The binder covered a surface of a STAS domain-containing protein from Streptomycetaceae where helices and their adjoining loops present a hydrophobic patch bordered by polar and charged side chains. The binder, a 91-residue minibinder, met this surface with its first two helices.

Target sequence: MTTHQPQPAAPGPLPVIAPHGDFDEDTLPPLEAQVREAVNAHGGLILDAANITFGDSTFLRLIMTTHQEADLRIAAPSPAITRLISIVGADQVLNIHPTVEAARSA

Starting binder sequence: DRERQKRYVRRLVELLIELHSQVVKRLGDPNVEGRTKTFLRKLMDFIKEQHPGLTEGDLREVADLMLKLLDKYGFNAALYEDYLYELAREN

Co-folded model of the target and the binder:
Amino acid sequence: MTTHQPQPAAPGPLPVIAPHGDFDEDTLPPLEAQVREAVNAHGGLILDAANITFGDSTFLRLIMTTHQEADLRIAAPSPAITRLISIVGADQVLNIHPTVEAARSA
Amino acid sequence: DRERQKRYVRRLVELLIELHSQVVKRLGDPNVEGRTKTFLRKLMDFIKEQHPGLTEGDLREVADLMLKLLDKYGFNAALYEDYLYELAREN
Repeated sequence: MTTHQPQPAAPGPLPVIAPHGDFDEDTLPPLEAQVREAVNAHGGLILDAANITFGDSTFLRLIMTTHQEADLRIAAPSPAITRLISIVGADQVLNIHPTVEAARSA
Repeated sequence: DRERQKRYVRRLVELLIELHSQVVKRLGDPNVEGRTKTFLRKLMDFIKEQHPGLTEGDLREVADLMLKLLDKYGFNAALYEDYLYELAREN
């Protein structure tokens, strides 16, 4: 057993990560690193998806894995991202909000 | 080319069926059959839209792959066989 496990999330402001552009196998790693840092430091994050123009199944896998491990709130997903989430039915398990403000208040 | 297209579609199907199985487990909804049919229709429609050059024969190969993967993840694939072949024939 290690003694350096991340502290459990405490109530309080979650960091906002607002990535831009397309996310696939080639472009995902920097976003994945940001997400993991937020989870380790704060127990969760708000993903502002307004400027995510495309995400593939590897992006969706990151979203689903993060949701299972932490307090992930998704704000303002584009039509393209909403479609991907809908194909697998993940809209019924993910914490999705129309705005960052709504996600903060949840 | 057509072979690159088919490799892309195979990878997409493999990943999304795995993710669907995770969603079904998480929800615990007893209507697994209904949810899975909805998922399969959306996935097949997405494939047709992104790859309009695939023939009916290509789409039947995709349906065969989907059935194999459904079985791999513990679904009763027999429930979906006729439905998937119907989806592959639709315009």

Every structure and binding outcome described here was predicted by computation, and none was measured. Each mutant was compared with the parent sequence, meaning the best design at that point.

## Mutant 1: L15S

L15S came out ahead in the prediction and was carried forward. Leu15, on binder helix 1, had rested against target Ser57, whereas serine only grazed Ser57 and Arg61. Binder Val23 also gained contact with target Gly89. The polar surroundings of position 15 probably suited a hydroxyl better than a hydrocarbon.

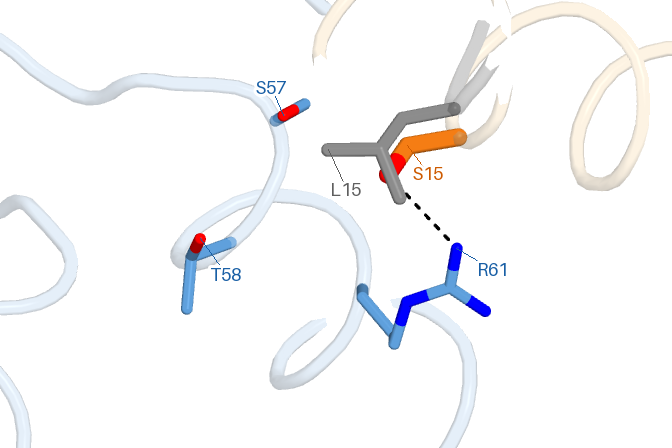
L15S beside target Ser57, Thr58 and Arg61, with the old side chain gray, the new one orange and target residues blue. These views use one predicted model apiece and draw its polar contacts as dashes; the text follows the consensus of the predictions, so the two can differ.

## Mutant 2: L27F

L27F was predicted to diminish binding greatly. Leu27 of helix 1 had lain against target Gln92 and Val93, but phenylalanine found no stable partner, and binder Leu16 and Val23 lost contacts along target Val88 to Ala90. The rigid ring may have fitted poorly enough to shift the helix.

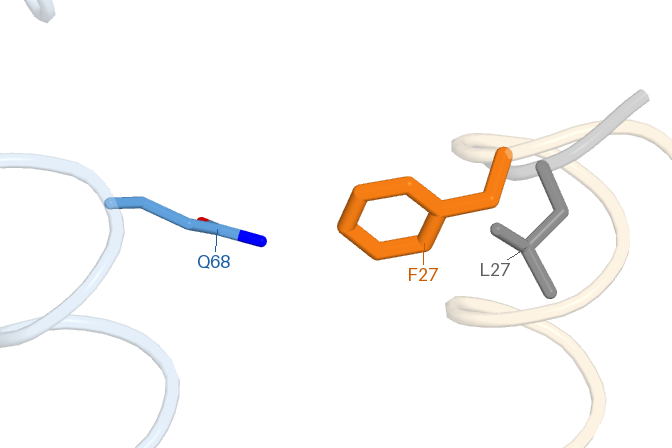
L27F near target Gln68, with the old binder overlaid on the new pose.

## Mutant 3: L19F

The prediction put L19F behind the parent sequence. In helix 1, leucine had touched target Leu60 and Arg61, while phenylalanine reached Leu60, Met64 and Val88. Binder Val23 lost target Gly89 and Ala90, and binder Leu27 lost Val93, suggesting that the extra bulk disturbed packing farther along the helix.

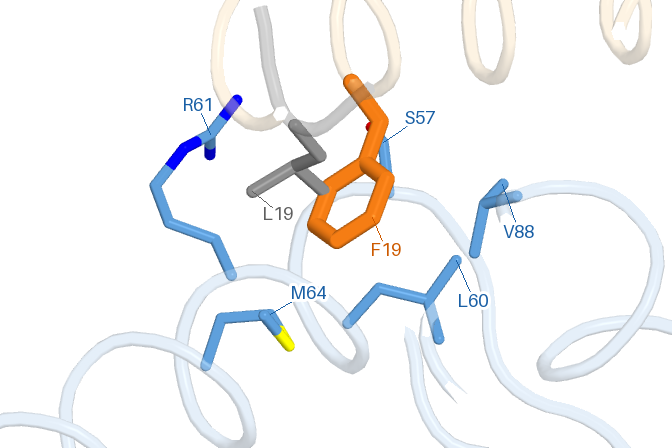
L19F among target Leu60, Arg61, Met64 and Val88.

## Mutant 4: L16G

L16G came out behind in the prediction. Binder Leu16 had packed against target Ser57 and Val88, and glycine hardly reached Val88. The lost hydrophobic surface, perhaps together with glycine's tendency to loosen helices, appeared to outweigh a new contact between binder Leu43 and target Ile87.

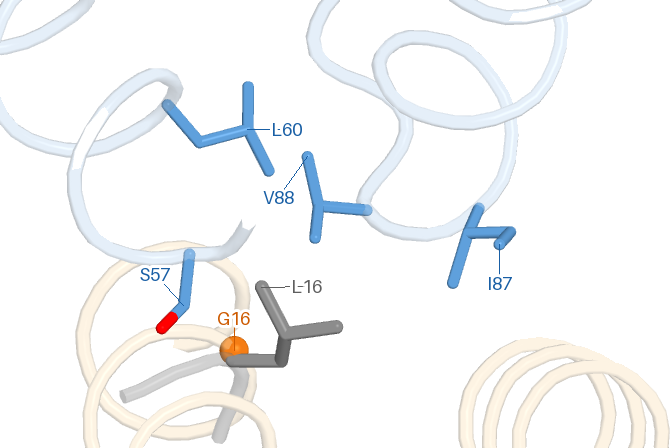
L16G with target Ser57, Leu60, Ile87 and Val88.

## Mutant 5: S15N

S15N was predicted to boost binding and entered the parent sequence. Where serine had made only glancing contact, asparagine hydrogen-bonded to target Ser57 and Arg61 and packed against Ser57. Its amide seemed to combine the reach of leucine with the polarity of serine.

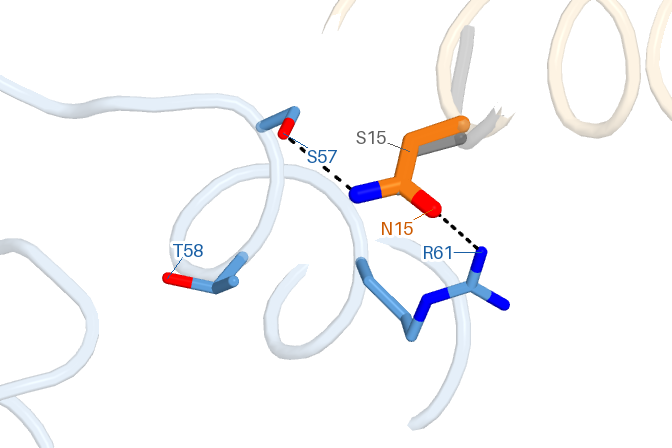
S15N beside target Ser57, Thr58 and Arg61.

## Mutant 6: R26I

R26I left predicted binding about the same and was not kept. Arg26 of helix 1 had hydrogen-bonded to target His67 and leaned on Val93. Isoleucine retained Val93 and exchanged the bond for contact with target Gln68, while binder Phe46 gained target Leu84. The added packing may have offset the missing bond.

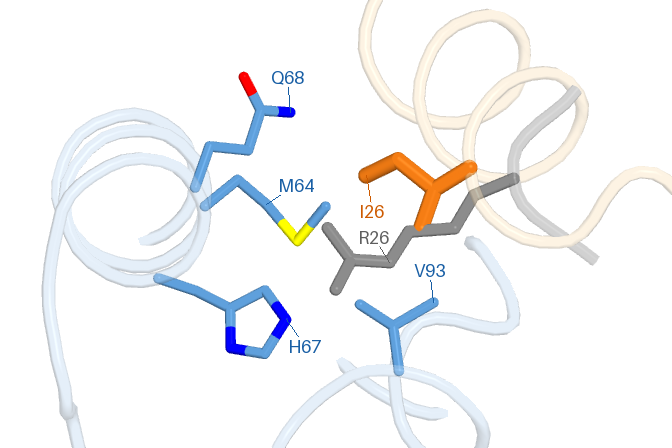
R26I near target His67, Gln68 and Val93.

## Mutant 7: E18N

Predicted binding diminished with E18N. Glu18 of helix 1 had formed a salt bridge with target Arg61, and the shorter, neutral asparagine held no lasting contact. Pairing with this arginine probably depended on the charge and length of glutamate.

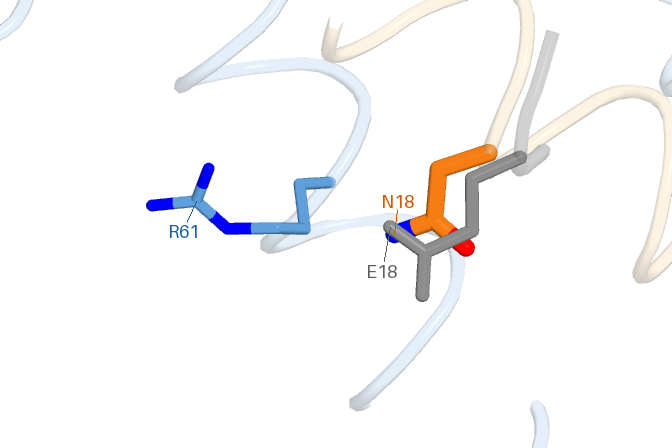
E18N opposite target Arg61.

## Mutant 8: V23N

V23N came out far behind in the prediction. Val23 of helix 1 had nestled against target Val88, Gly89 and Ala90. The mutant could not be placed reliably on the target, so its contacts were unknown, but burying an amide at this nonpolar spot was probably costly.

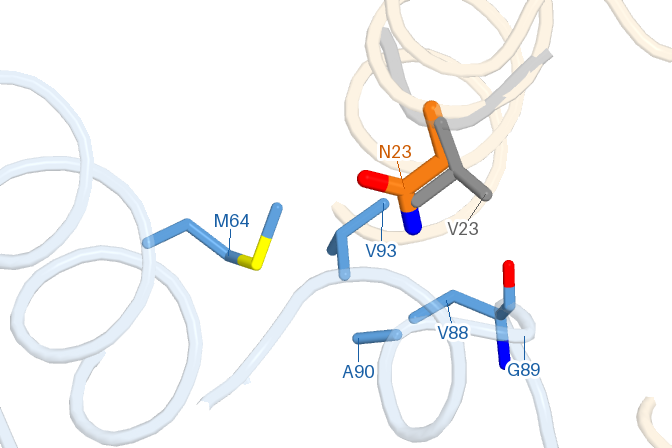
V23N overlaid on the earlier design's pose, beside target Val88, Gly89 and Ala90.

## Mutant 9: F39N

F39N was predicted to diminish binding sharply. On binder helix 2, asparagine kept phenylalanine's contacts with target Ile87 and Val88 and added a hydrogen bond to the Val88 backbone. However, binder Asn15 lost its bond to target Arg61, and binder Leu19 and Val23 lost target Met64 and Gly89, respectively. Despite extra packing on Ile87 elsewhere, accommodating the amide may have pulled helix 1 out of position.

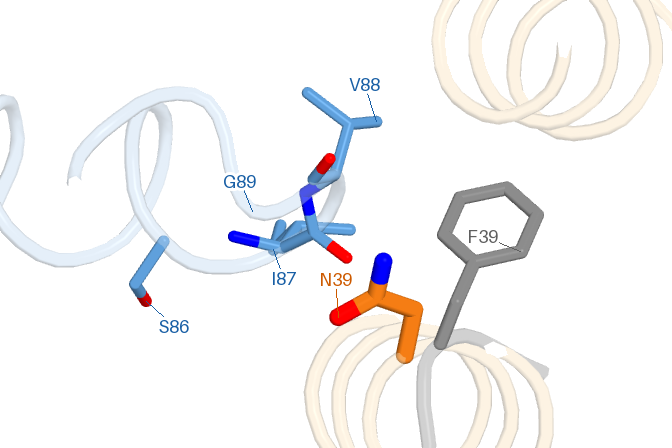
F39N against target Ser86, Ile87, Val88 and Gly89.

## Mutant 10: L16I

L16I fell behind the parent sequence in the prediction. Binder Leu16 had here touched only target Val88, whereas isoleucine also met Ser57, and binder Leu43 gained target Ile87. These contacts did not explain the result, although isoleucine's branching near the backbone generally suits helices less well.

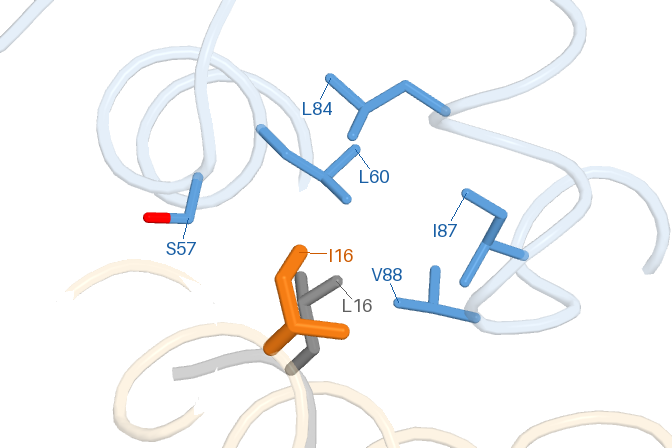
L16I with target Ser57, Ile87 and Val88.

## Mutant 11: F39S

With F39S, the binder came out ahead in the prediction, and the replacement was retained. Serine traded the ring's packing on target Ile87 and Val88 for a hydrogen bond to the Ile87 backbone. Binder His20 gained packing and a backbone bond at target Val88, and binder Leu43 reached Ile87, although binder Arg35 and Lys42 lost bonds to target Gln92 and Ser86. Since asparagine had fared so poorly, small size and bond geometry probably mattered more than polarity alone.

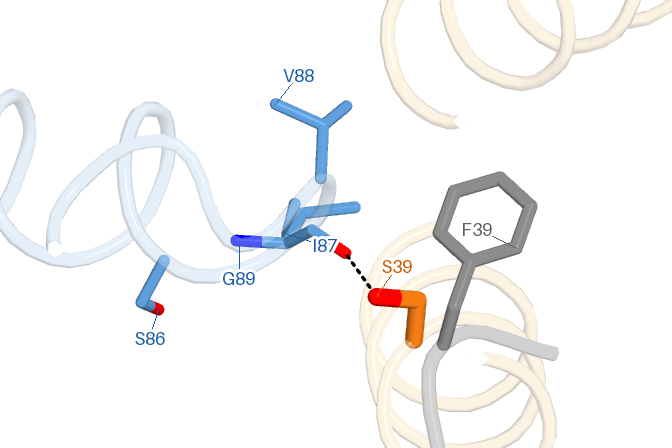
F39S against target Ser86, Ile87, Val88 and Gly89.

## Mutant 12: L12Q

L12Q boosted predicted binding and joined the parent sequence. Leu12 of helix 1 had only brushed target Ser57. Glutamine packed against and hydrogen-bonded to target Asp56 and Ser57, including the Ser57 backbone, which plausibly accounted for the gain. Binder Tyr8 also engaged target Glu25 and Asp56, and binder Phe46 exchanged target Arg83 for Phe54, while the binder lost the recently formed His20 bond and Leu43 contact.

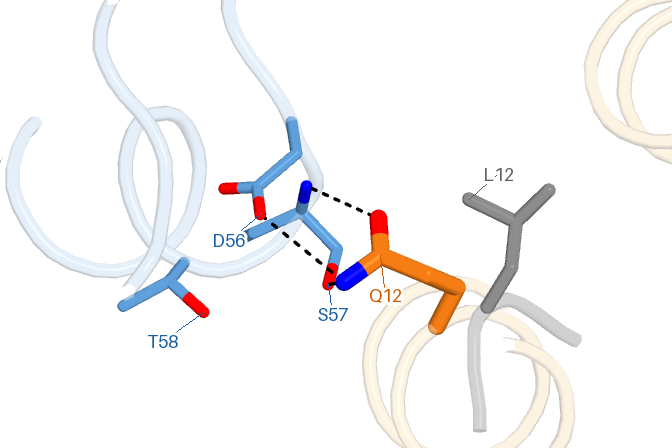
L12Q beside target Asp56, Ser57 and Thr58.

## Mutant 13: L16F

L16F came out about level in the prediction, so leucine stayed. Phenylalanine preserved the contacts with target Ser57 and Val88 and added Leu60, Leu84 and Ile87. The patch apparently had room for a ring, but wider contact brought no clear advantage.

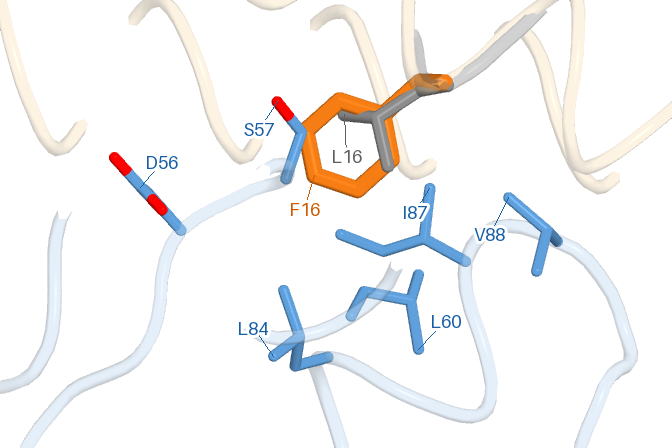
L16F among target Ser57, Leu60, Leu84, Ile87 and Val88.

## Mutant 14: L27I

Predicted binding hardly changed with L27I, which was not adopted. Isoleucine lay against target Gln92 and Val93 just as leucine had. This edge of the site seemed to accept either aliphatic shape, in contrast to the larger phenylalanine.

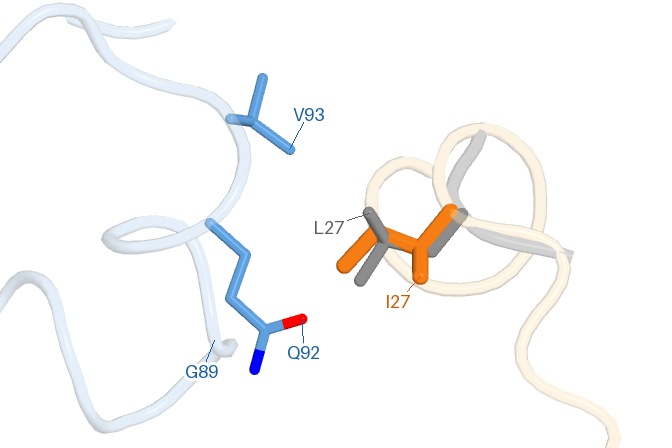
L27I near target Gly89, Gln92 and Val93.

## Mutant 15: F46W

F46W roughly matched the parent sequence in the prediction and was set aside. On helix 2, tryptophan kept phenylalanine's contacts with target Phe54, Leu84 and Ile87 and extended to Asp56 and Arg83. Binder Gln12 stopped packing against target Ser57, which may have cancelled any benefit.

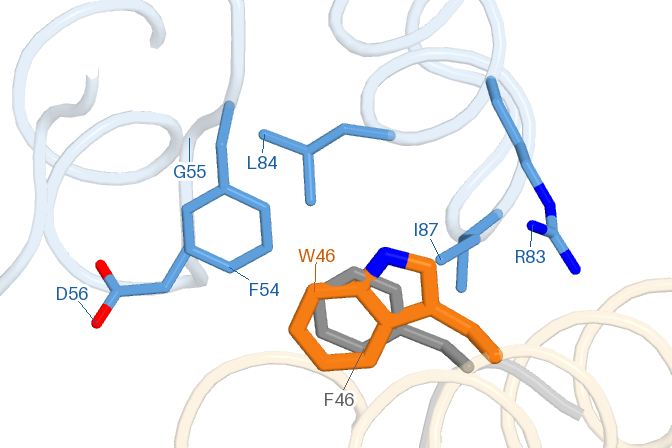
F46W among target Phe54, Asp56, Arg83, Leu84 and Ile87.

## Mutant 16: Q12Y

Q12Y was predicted to diminish binding. Tyrosine still covered target Asp56 and Ser57 but made none of glutamine's hydrogen bonds. Binder Tyr8 lost its Glu25 contact and Asp56 bond on the target, and binder Phe46 lost target Phe54. Gains around target Ile87 and Val88 apparently could not replace the polar network.

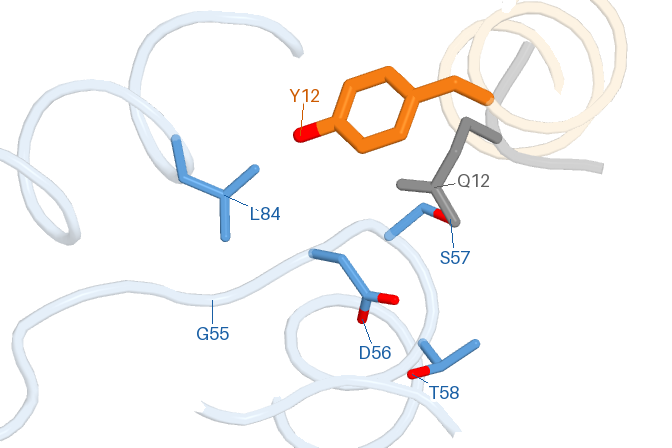
Q12Y beside target Gly55, Asp56, Ser57 and Thr58.

## Mutant 17: V23I

V23I made little difference to predicted binding, and valine remained. Isoleucine touched target Val93 instead of Val88, Gly89 and Ala90, and binder Leu19 lost contact with target Arg61. Given the asparagine result, nonpolar character seemed more important here than the exact partners.

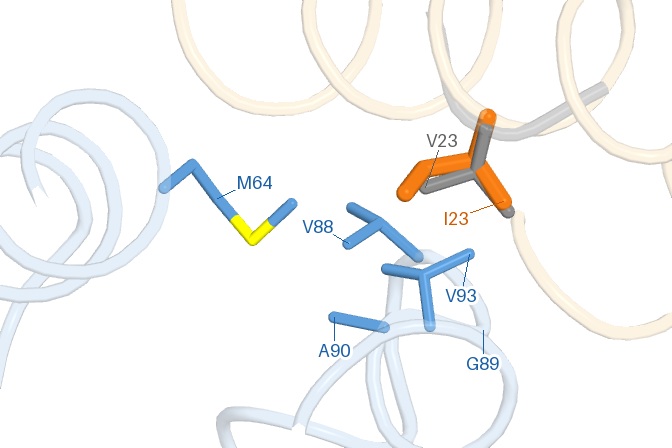
V23I with target Val88, Gly89, Ala90 and Val93.

## Mutant 18: E49R

E49R came out neither clearly ahead nor behind in the prediction and was not carried forward. Glu49 of helix 2 had formed a salt bridge with target Arg83, and arginine put a like charge there instead. The contacts did not explain this tolerance, though water may have screened the charges.

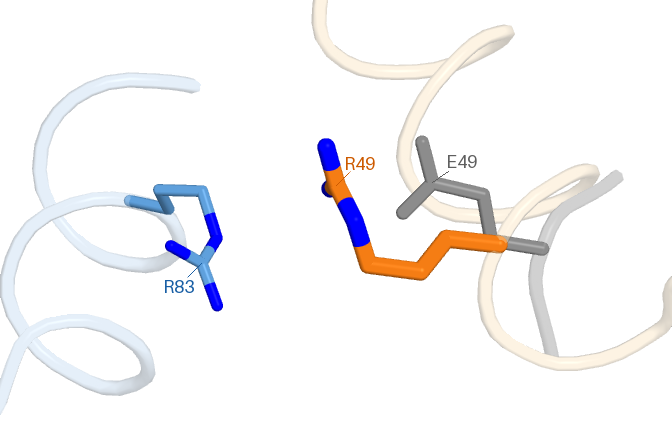
E49R opposite target Arg83.

## The final design and the target's preferences

The best design overall was mutant 12, which carried L12Q/L15N/F39S relative to the start. It came out far ahead of the starting binder in the prediction, and its interface was modelled with confidence.

Final binder sequence: DRERQKRYVRRQVENLIELHSQVVKRLGDPNVEGRTKTSLRKLMDFIKEQHPGLTEGDLREVADLMLKLLDKYGFNAALYEDYLYELAREN

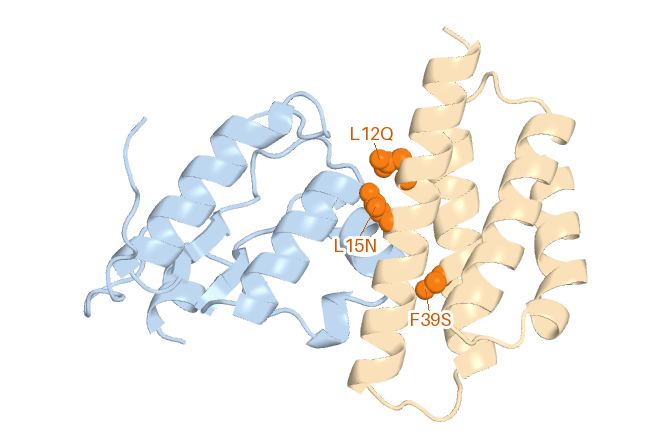
The final complex, with the target pale blue, the binder pale orange and the L12Q/L15N/F39S side chains as orange spheres.

Against the target's polar Asp56, Ser57 and Arg61, the predictions favored hydrogen-bonding amides at binder positions 12 and 15 and a glutamate at 18. Along the hydrophobic patch they favored nonpolar binder side chains of suitable size: leucine or phenylalanine at 16, leucine at 19, valine or isoleucine at 23, and leucine or isoleucine at 27. On helix 2 they preferred a small serine at 39, bonded to the target backbone, and accepted either phenylalanine or tryptophan at 46. Binder positions 26 and 49 each tolerated the one replacement tried.

The largest predicted penalties came from asparagine at binder position 23 or 39 and phenylalanine at 27. The predictions also disfavored aromatic rings at 12 and 19, glycine or isoleucine at 16, and loss of the salt bridge to target Arg61.